# A nanobody against a lipocalin-like protein

The target was a lipocalin-like domain-containing protein from Gammaproteobacteria. The site combined β-strands and adjoining loops, with aliphatic side chains lying among charged ones. All structures and binding effects described here were predicted, and none was measured.

Target sequence: MKKYISVIALLLLLSGCADPLPEDKLSYVGEWQSKEMGLLILADGTVAYKRLKGGATTSVNGPLKEFVGDDFVVGFLFMATTFVVSESPHEVDGVWLMTVDGVKLIRVSD

Starting nanobody (VHH, 118 residues): QVQLQESGGGLVQPGGSLRLSCAASGFISDDALMSWVRQAPGEGREWVSSIFSDNGTAYYADSVKGRFTIARDNVKNTLYLLMDSLKSDDTAVYYCARIDFSTDDRSWGQGTQVTVSS

Predicted starting complex, target first:
């Protein structure tokens, strides 16, 4: 009983540690998918990322720390990952697109 | 240059089904994304579903998930949208769209009207 309450409290603290995205970056919010990459960005700054490449899976989950131009940094302290955005969120014929680390993504949840 | 032509729209009652077709004239590369997008009168465009040409991985908007199925027939060079359990909110002009990620070439059809009367 006590341990489950502590785990719930820790999860809530992690959710509350992220900073909301700036208004000019709200277009980044959403669930973004390709055949090999999934990227979830919430308005509160929570990021979940998974990529399958060459049979290997890489995951990065954590708070969005900052934007550097169109790029964004996710992580804690010195365990941070920079995501390179060569094409920022934009709409083409009703489909929202973004290119992250050379992978084109579509937004699947609005 | 690829041309797209939608067909299969019509008038259907709520709970009914339709199959939309999108015939492509020309080669659809493995780097292409094929999509269905809809637009209701007086509304903006709404993404419905997409399928990656190379492996057939498909995604759906939350509003249609579990009710619509996107599929591609490579032999007939045709994209389909199988629509089940139709609702009045599904009333729109449905467009087929193609984006080739390697060339940035784009194609957009003329649309087919789907009307779900309630």
């Amino acid at each position: 009983m006590k341990k489950y309450i502590s785990v719930i409290a820790l999860l809530l603290l992690l959710s509350g540690c992220a900073d909301p995205l700036p208004e000019d970056k709200l277009s980044y919010v959403g669930e973004w998918q390709s055949k090999e990459m999934g990227l979830l960005i919430l308005a509160d700054g929570t990021v979940a990322y998974k990529r399958l490449k060459g049979g290997a899976t890489t995951s990065v989950n954590g708070p969005l720390k900052e934007f550097v131009g169109d790029d964004f940094v996710v992580g804690f302290l010195f365990m941070a990952t920079t995501f390179v955005v060569s094409e920022s969120p934009h709409e083409v014929d009703g489909v929202w697109l973004m290119t992250v680390d050379g992978v084109k993504l579509i937004r699947v949840s609005d | 240059q690829v041309q797209l032509q939608e067909s299969g729209g019509g008038l259907v009652q709520p709970g009914g089904s339709l199959r939309l077709s999108c015939a492509a004239s020309g080669f659809i590369s493995d780097d292409a994304l094929m999509s269905w997008v809809r637009q209701a009168p007086g509304e903006g465009r709404e993404w419905v579903s997409s399928i990656f040409s190379d492996n057939g991985t498909a995604y759906y908007a939350d509003s249609v998930k579990g009710r619509f199925t996107i599929a591609r027939d490579n032999v007939k060079n045709t994209l389909y949208l199988l629509m089940d359990s139709l609702k009045s909110d599904d009333t729109a002009v449905y467009y087929c769209a193609r984006i080739d990620f390697s060339t940035d070439d784009r194609s957009w059809g003329q649309g087919t009207q789907v009307t779900v009367s309630s």

Residues are numbered sequentially along each chain, without an antibody scheme.

In the starting model, binder L33 in CDR1 rested on target I106. In CDR2, F52 lay against target S34 and I106, Y59 covered target Q33 and V108, and D54 formed a salt bridge with target K35. CDR3 met target V92, L97 and K104, while the framework reached target D93, G94, V108 and S109. Each candidate was made from the current lead, initially this design, and compared with it.

## The CDRs and the target's strands

The first candidate carried L33I/N55D/D104P, and predicted binding moved sharply downward. In the lead, binder L33 rested on target I106, while N55 and D104 only grazed target K35 and K104, respectively. The candidate could not be placed reliably on the target. Proline removes a charge here and restricts the CDR3 backbone, but its effect could not be separated from those of the other substitutions.

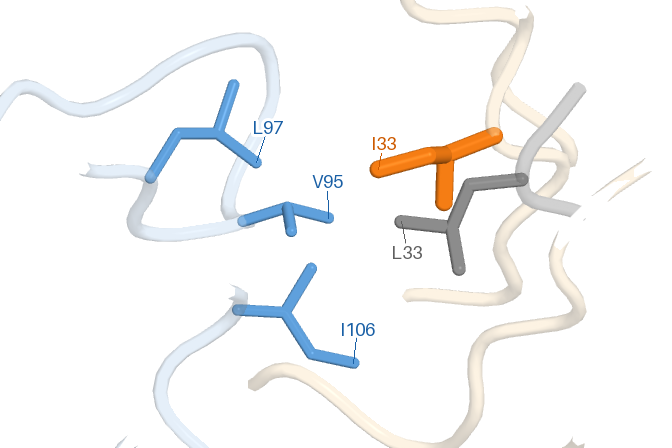
Binder L33I is shown with the old side chain gray, the new one orange, and target V95, L97 and I106 blue. The close-ups each come from a single predicted structure, whose polar contacts are dashed; the description keeps to bonds found in a majority of the models.

After R106V, modelled binding deteriorated greatly. Binder R106 in CDR3 had leaned on target V92, presumably through the hydrocarbon stretch of its side chain. With valine, no dependable pose emerged. A short, branched residue may have lacked the reach to make this contact, even though it was hydrophobic like its partner.

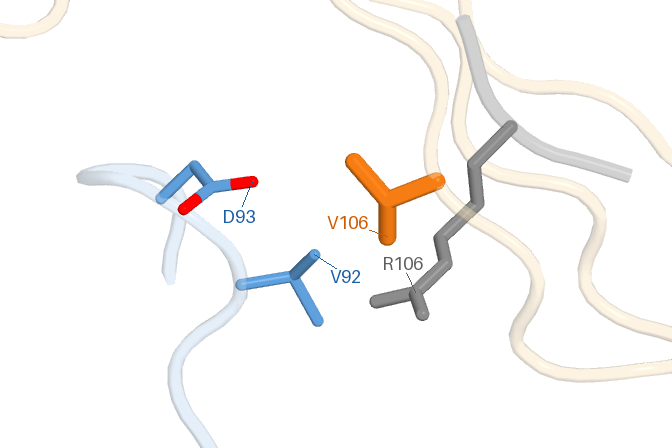
Binder R106V is shown beside target V92 and D93.

For L33I/N55D/D104F, the computed verdict was strongly unfavorable. This candidate differed from the first only in putting phenylalanine near target K104, and its placement was also uncertain. Proline's rigidity was therefore unlikely to be the whole explanation. The shared L33I/N55D pair and the loss of binder D104 both remained possible causes.

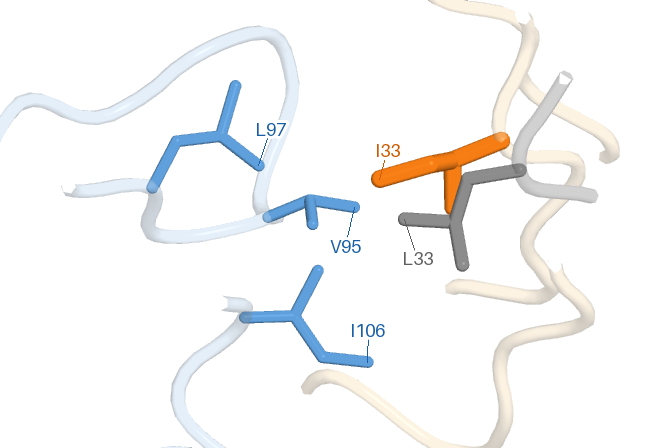
The L33I substitution of this candidate is shown with target V95, L97 and I106.

In the calculations, D54W/R106E appeared to compromise binding. Tryptophan could not preserve the salt bridge from binder D54 to target K35, and glutamate reversed the charge of the residue lying on target V92, next to the acidic target D93. Either change could have been costly, and there was no trustworthy pose to distinguish them.

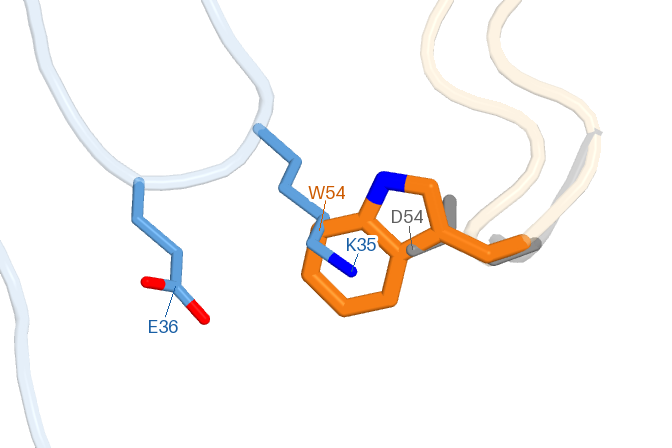
Binder D54W is laid onto the lead's pose, near target K35 and E36.

## The aromatic side chains and CDR2

Predicted affinity for F52N was severely compromised. The ring of binder F52 had spanned target S34 and I106, whereas the asparagine candidate had no well-defined placement. A small polar amide was probably a poor substitute for a broad nonpolar face.

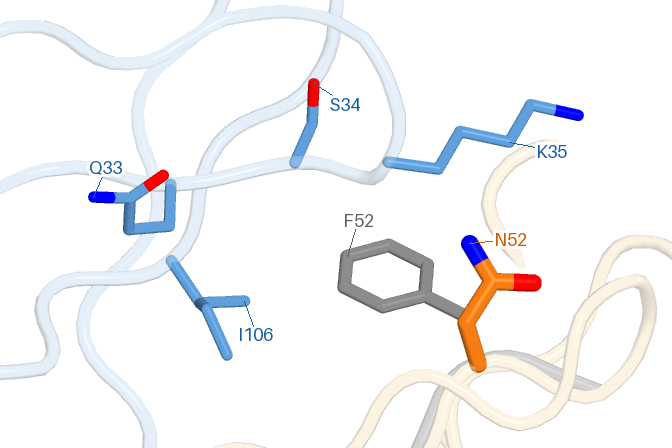
Binder F52N is laid onto the lead's pose, with target Q33, S34, K35 and I106.

With D54I/Y59M/R106F, the direction of predicted binding was steeply downward. The candidate replaced the acid paired with target K35, the ring over target Q33 and V108, and the flexible chain on target V92. No reliable complex resulted, and with several contacts disturbed at once, the loss could not be assigned to any one substitution.

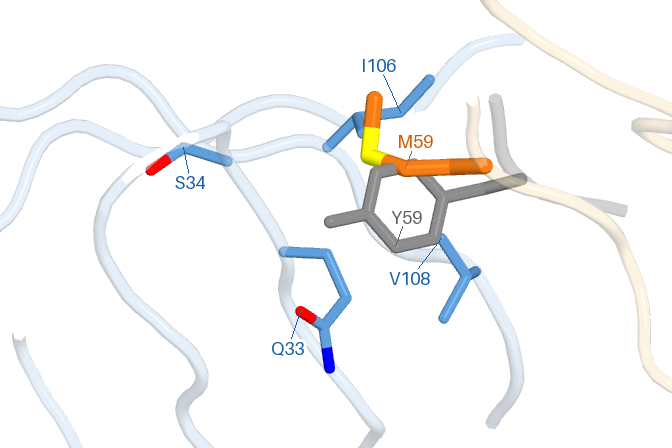
Binder Y59M is shown with target Q33, S34, I106 and V108.

Expected binding after F101E deteriorated. Binder F101 had nestled against target L97 and K104. Glutamate might in principle have paired with the lysine, but no credible pose supported this. The ring probably suited the leucine and the lysine's hydrocarbon stem better than a carboxylate, which is costly to remove from water.

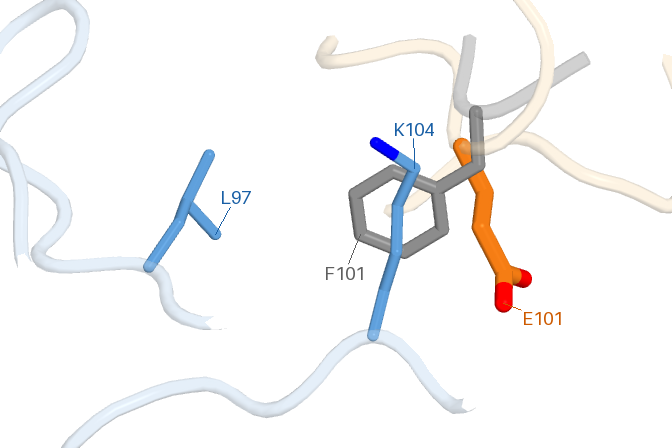
Binder F101E is laid onto the lead's pose, beside target L97 and K104.

The modelled verdict on N55F was unfavorable. Binder N55 had only brushed target K35, and the candidate's position on the target was uncertain. That slight contact did not explain the result.

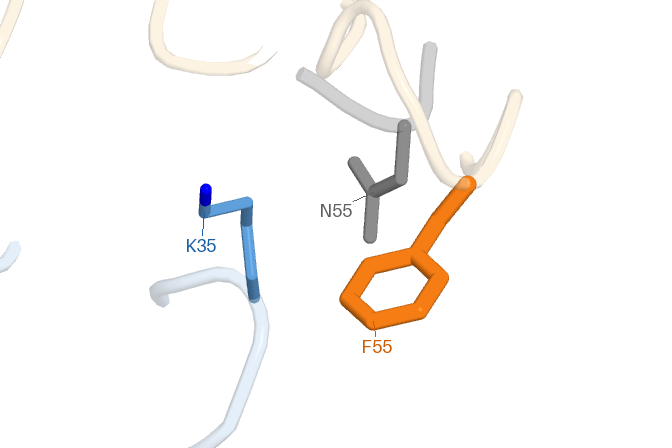
Binder N55F is shown near target K35.

By prediction, F52V appeared to compromise binding severely. Valine kept the position facing target S34 and I106 nonpolar, yet it gave no dependable pose. Taken with F52N, this suggested that the size and flat shape of the ring mattered, beyond hydrophobicity alone.

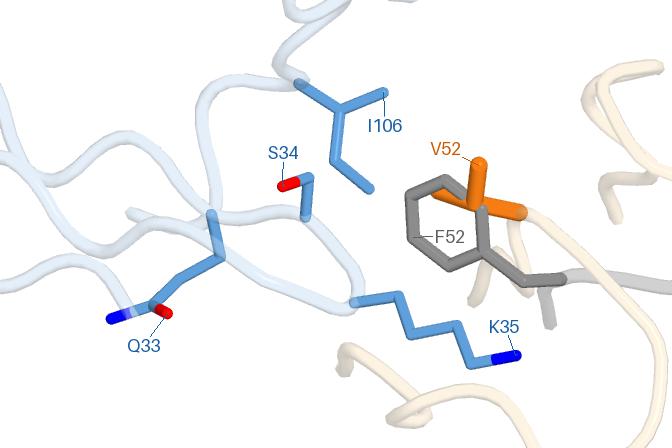
Binder F52V is shown with target Q33, S34, K35 and I106.

Computed affinity for Y59T was greatly compromised. Binder Y59 had stretched across target Q33 and V108, and the threonine candidate could not be positioned with confidence. Threonine retained a hydroxyl but probably lacked the ring's reach and surface. The starting design remained the current lead.

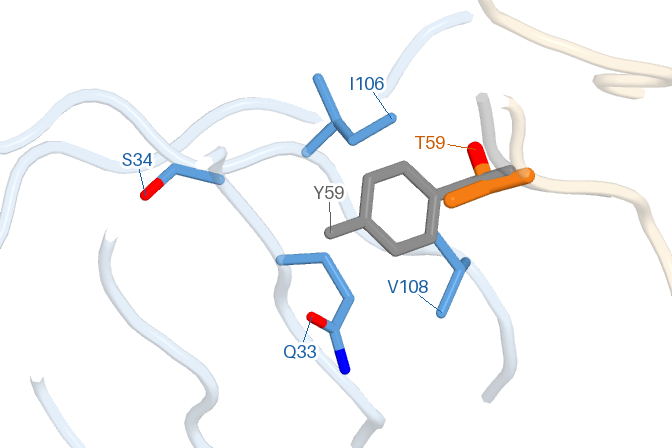
Binder Y59T is shown with target Q33, S34, I106 and V108.

## The surface around target I106 and V92

For L33I/S53V/N55D, predicted binding moved upward, and this candidate became the current lead. Binder I33 rested on target I106 as leucine had, while neither V53 nor D55 held a steady contact with the target. The pose shifted, however. Binder D31 gained a salt bridge with target K35, W47 reached target S109, and F52 reached target Q33, while binder D62 lost its hydrogen bond to target S109.

The earlier candidates containing L33I/N55D had lacked V53 and replaced D104, so either difference could have mattered. Valine may have acted indirectly by reshaping CDR2, but it was never tried alone.

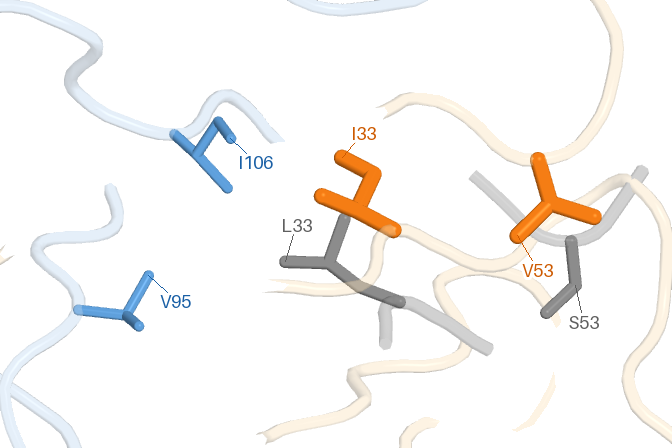
Binder L33I and S53V are shown with target V95 and I106.

After I33E/F52D/Y59I, computed binding deteriorated greatly, and the lead was kept. Binder I33 had met target I106, F52 had lain along target Q33, S34 and K35, and Y59 had covered target Q33 and V108. The candidate had no reliable placement. Losing both rings was consistent with the earlier single substitutions, and putting acids at packing positions may have added to the cost.

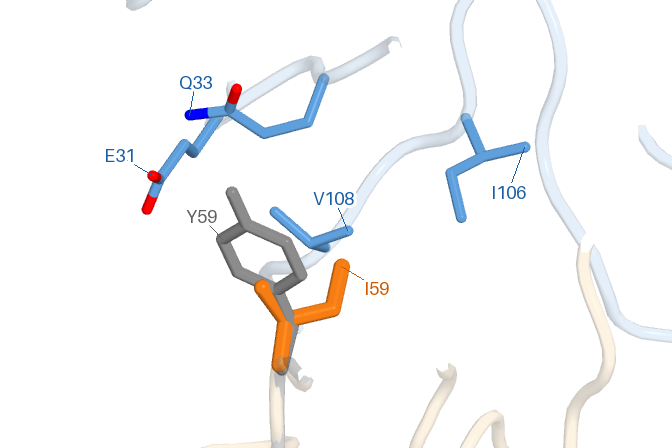
Binder Y59I is laid onto the lead's pose, with target E31, Q33, I106 and V108.

For D55N/R106M, the predicted verdict was favorable, and both substitutions were carried forward. The restored binder N55, like D55, made no steady contact, and M106 kept the contact with target V92. Binder W108 gained a contact with target V95, while I99 lost one with target L97. Methionine offers much of arginine's length and flexibility without the charge, which plausibly suited this nonpolar patch where valine had not. The reversion at position 55 may also have contributed.

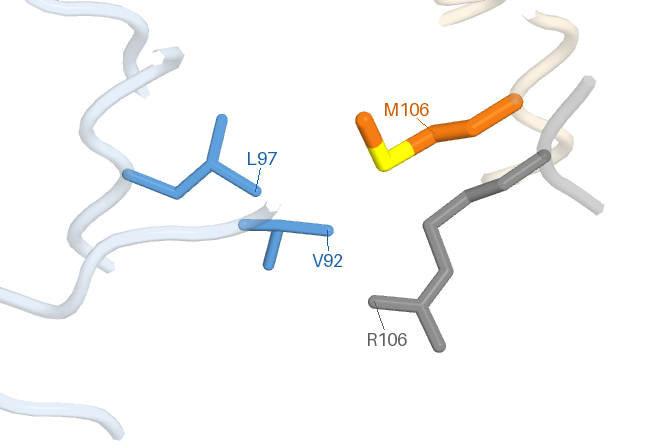
Binder R106M is shown beside target V92 and L97.

In the models, I33V appeared to boost binding, and it joined the current lead. Shorter by one carbon, binder V33 only skimmed target I106, on which isoleucine had rested. Elsewhere, binder F101 gained a contact with target L105. The smaller residue may have left room for the CDR3 ring to settle against the strand, trading one contact for a better overall fit.

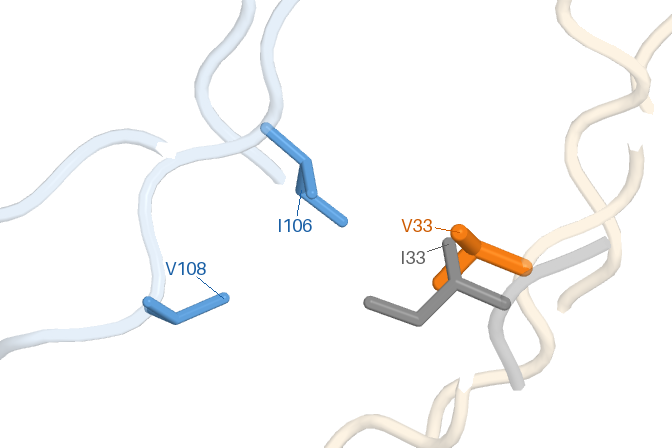
Binder I33V is shown with target I106 and V108.

## Target K35, K104 and their surroundings

Expected affinity for D31L/D104N was severely compromised. In the current lead, binder D31 formed a salt bridge with target K35, and binder D104 by now formed another with target K104. Both replacements were neutral, and no convincing pose remained. The ion pairs probably helped to locate the binder, although their separate contributions were unresolved.

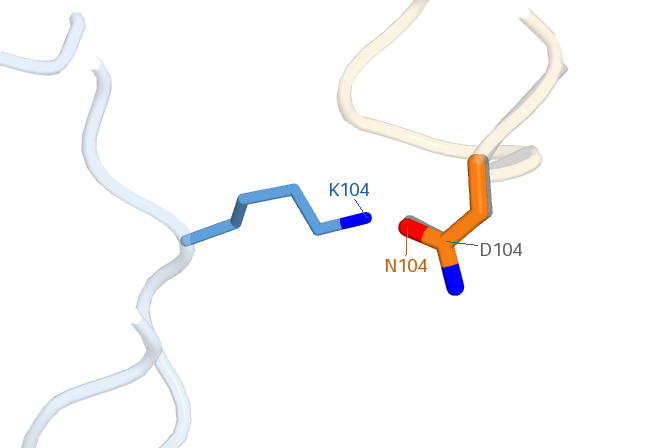
Binder D104N is laid onto the lead's pose, beside target K104.

With D31Y/M106L, modelled binding went sharply downward. Binder Y31 still lay against target K35 but could not form a salt bridge. Binder M106 had touched both target V92 and L97, whereas leucine reached only V92. The lost ion pair, the shorter reach of a branched chain, or both could have accounted for the decline.

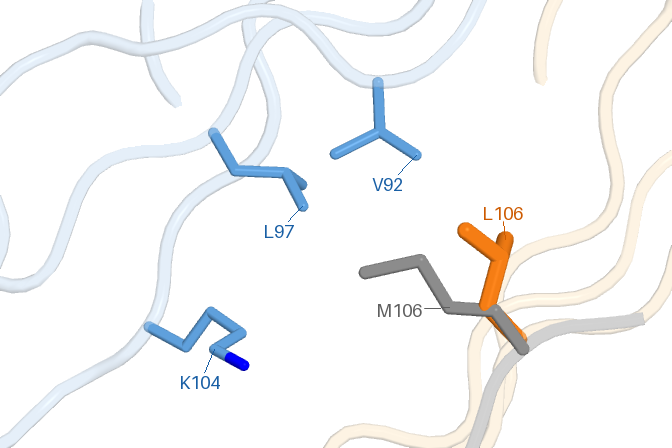
Binder M106L is shown with target V92, L97 and K104.

Predicted binding after F52P/D104N deteriorated greatly. Binder F52 had covered target Q33 and S34, but proline made no lasting contact. Binder N104 stayed against target K104 without the salt bridge, and framework V37 lost its contact with target G94. The result agreed with earlier losses of this ring or this acid, without isolating either, and the lead was unchanged.

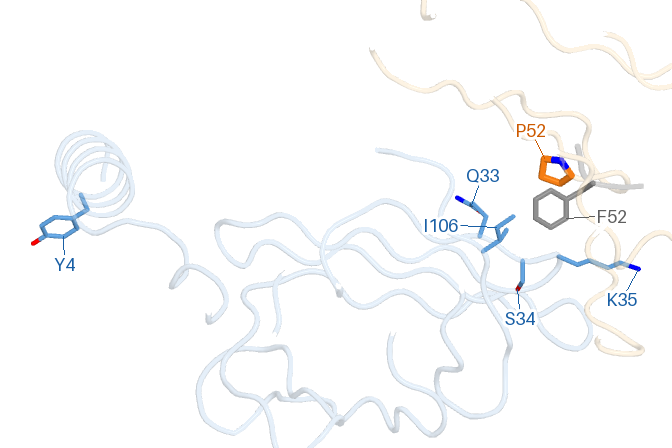
Binder F52P is shown with target Q33, S34, K35 and I106.

## The whole interface

The best design overall was the lead that emerged from I33V. It differed from the start by L33V/S53V/R106M, was predicted to bind far better, and had a confidently modelled interface.

Final sequence: QVQLQESGGGLVQPGGSLRLSCAASGFISDDAVMSWVRQAPGEGREWVSSIFVDNGTAYYADSVKGRFTIARDNVKNTLYLLMDSLKSDDTAVYYCARIDFSTDDMSWGQGTQVTVSS

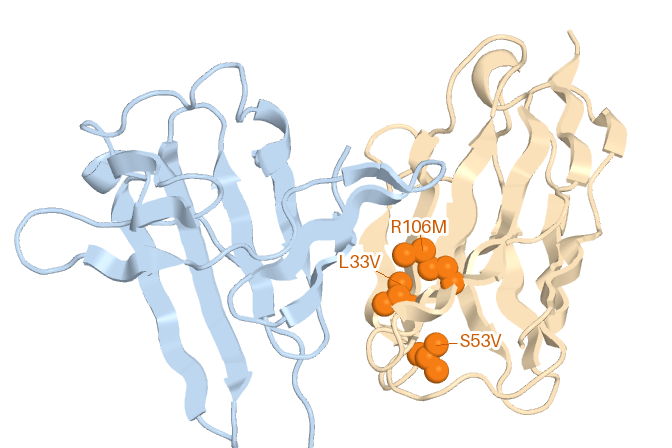
The final complex is shown with the target pale blue, the binder pale orange, and the side chains that differ from the start as orange spheres.

The predictions favored aromatic rings at three binder positions: F52 on target Q33 and S34, Y59 on target Q33 and V108, and F101 on target S34 and the strand from K104 to I106. They also favored keeping binder D31 and D104 opposite target K35 and K104, although those acids were only changed alongside other residues.

At binder position 106, a long, unbranched chain appeared to suit the patch at target V92 and L97, with methionine in the best design. Valine was preferred to isoleucine at binder position 33, and V53 accompanied an improved prediction without a steady contact of its own. Binder V37, R45, I99 and W108 met the target stretch from V92 to V95, while W47, A61 and D62 met the target's last three residues, but none of these positions was varied.

The predictions argued against replacing the rings with smaller or charged side chains, neutralizing the acids that faced the lysines, or putting phenylalanine at binder position 55 or a short, branched residue at 106.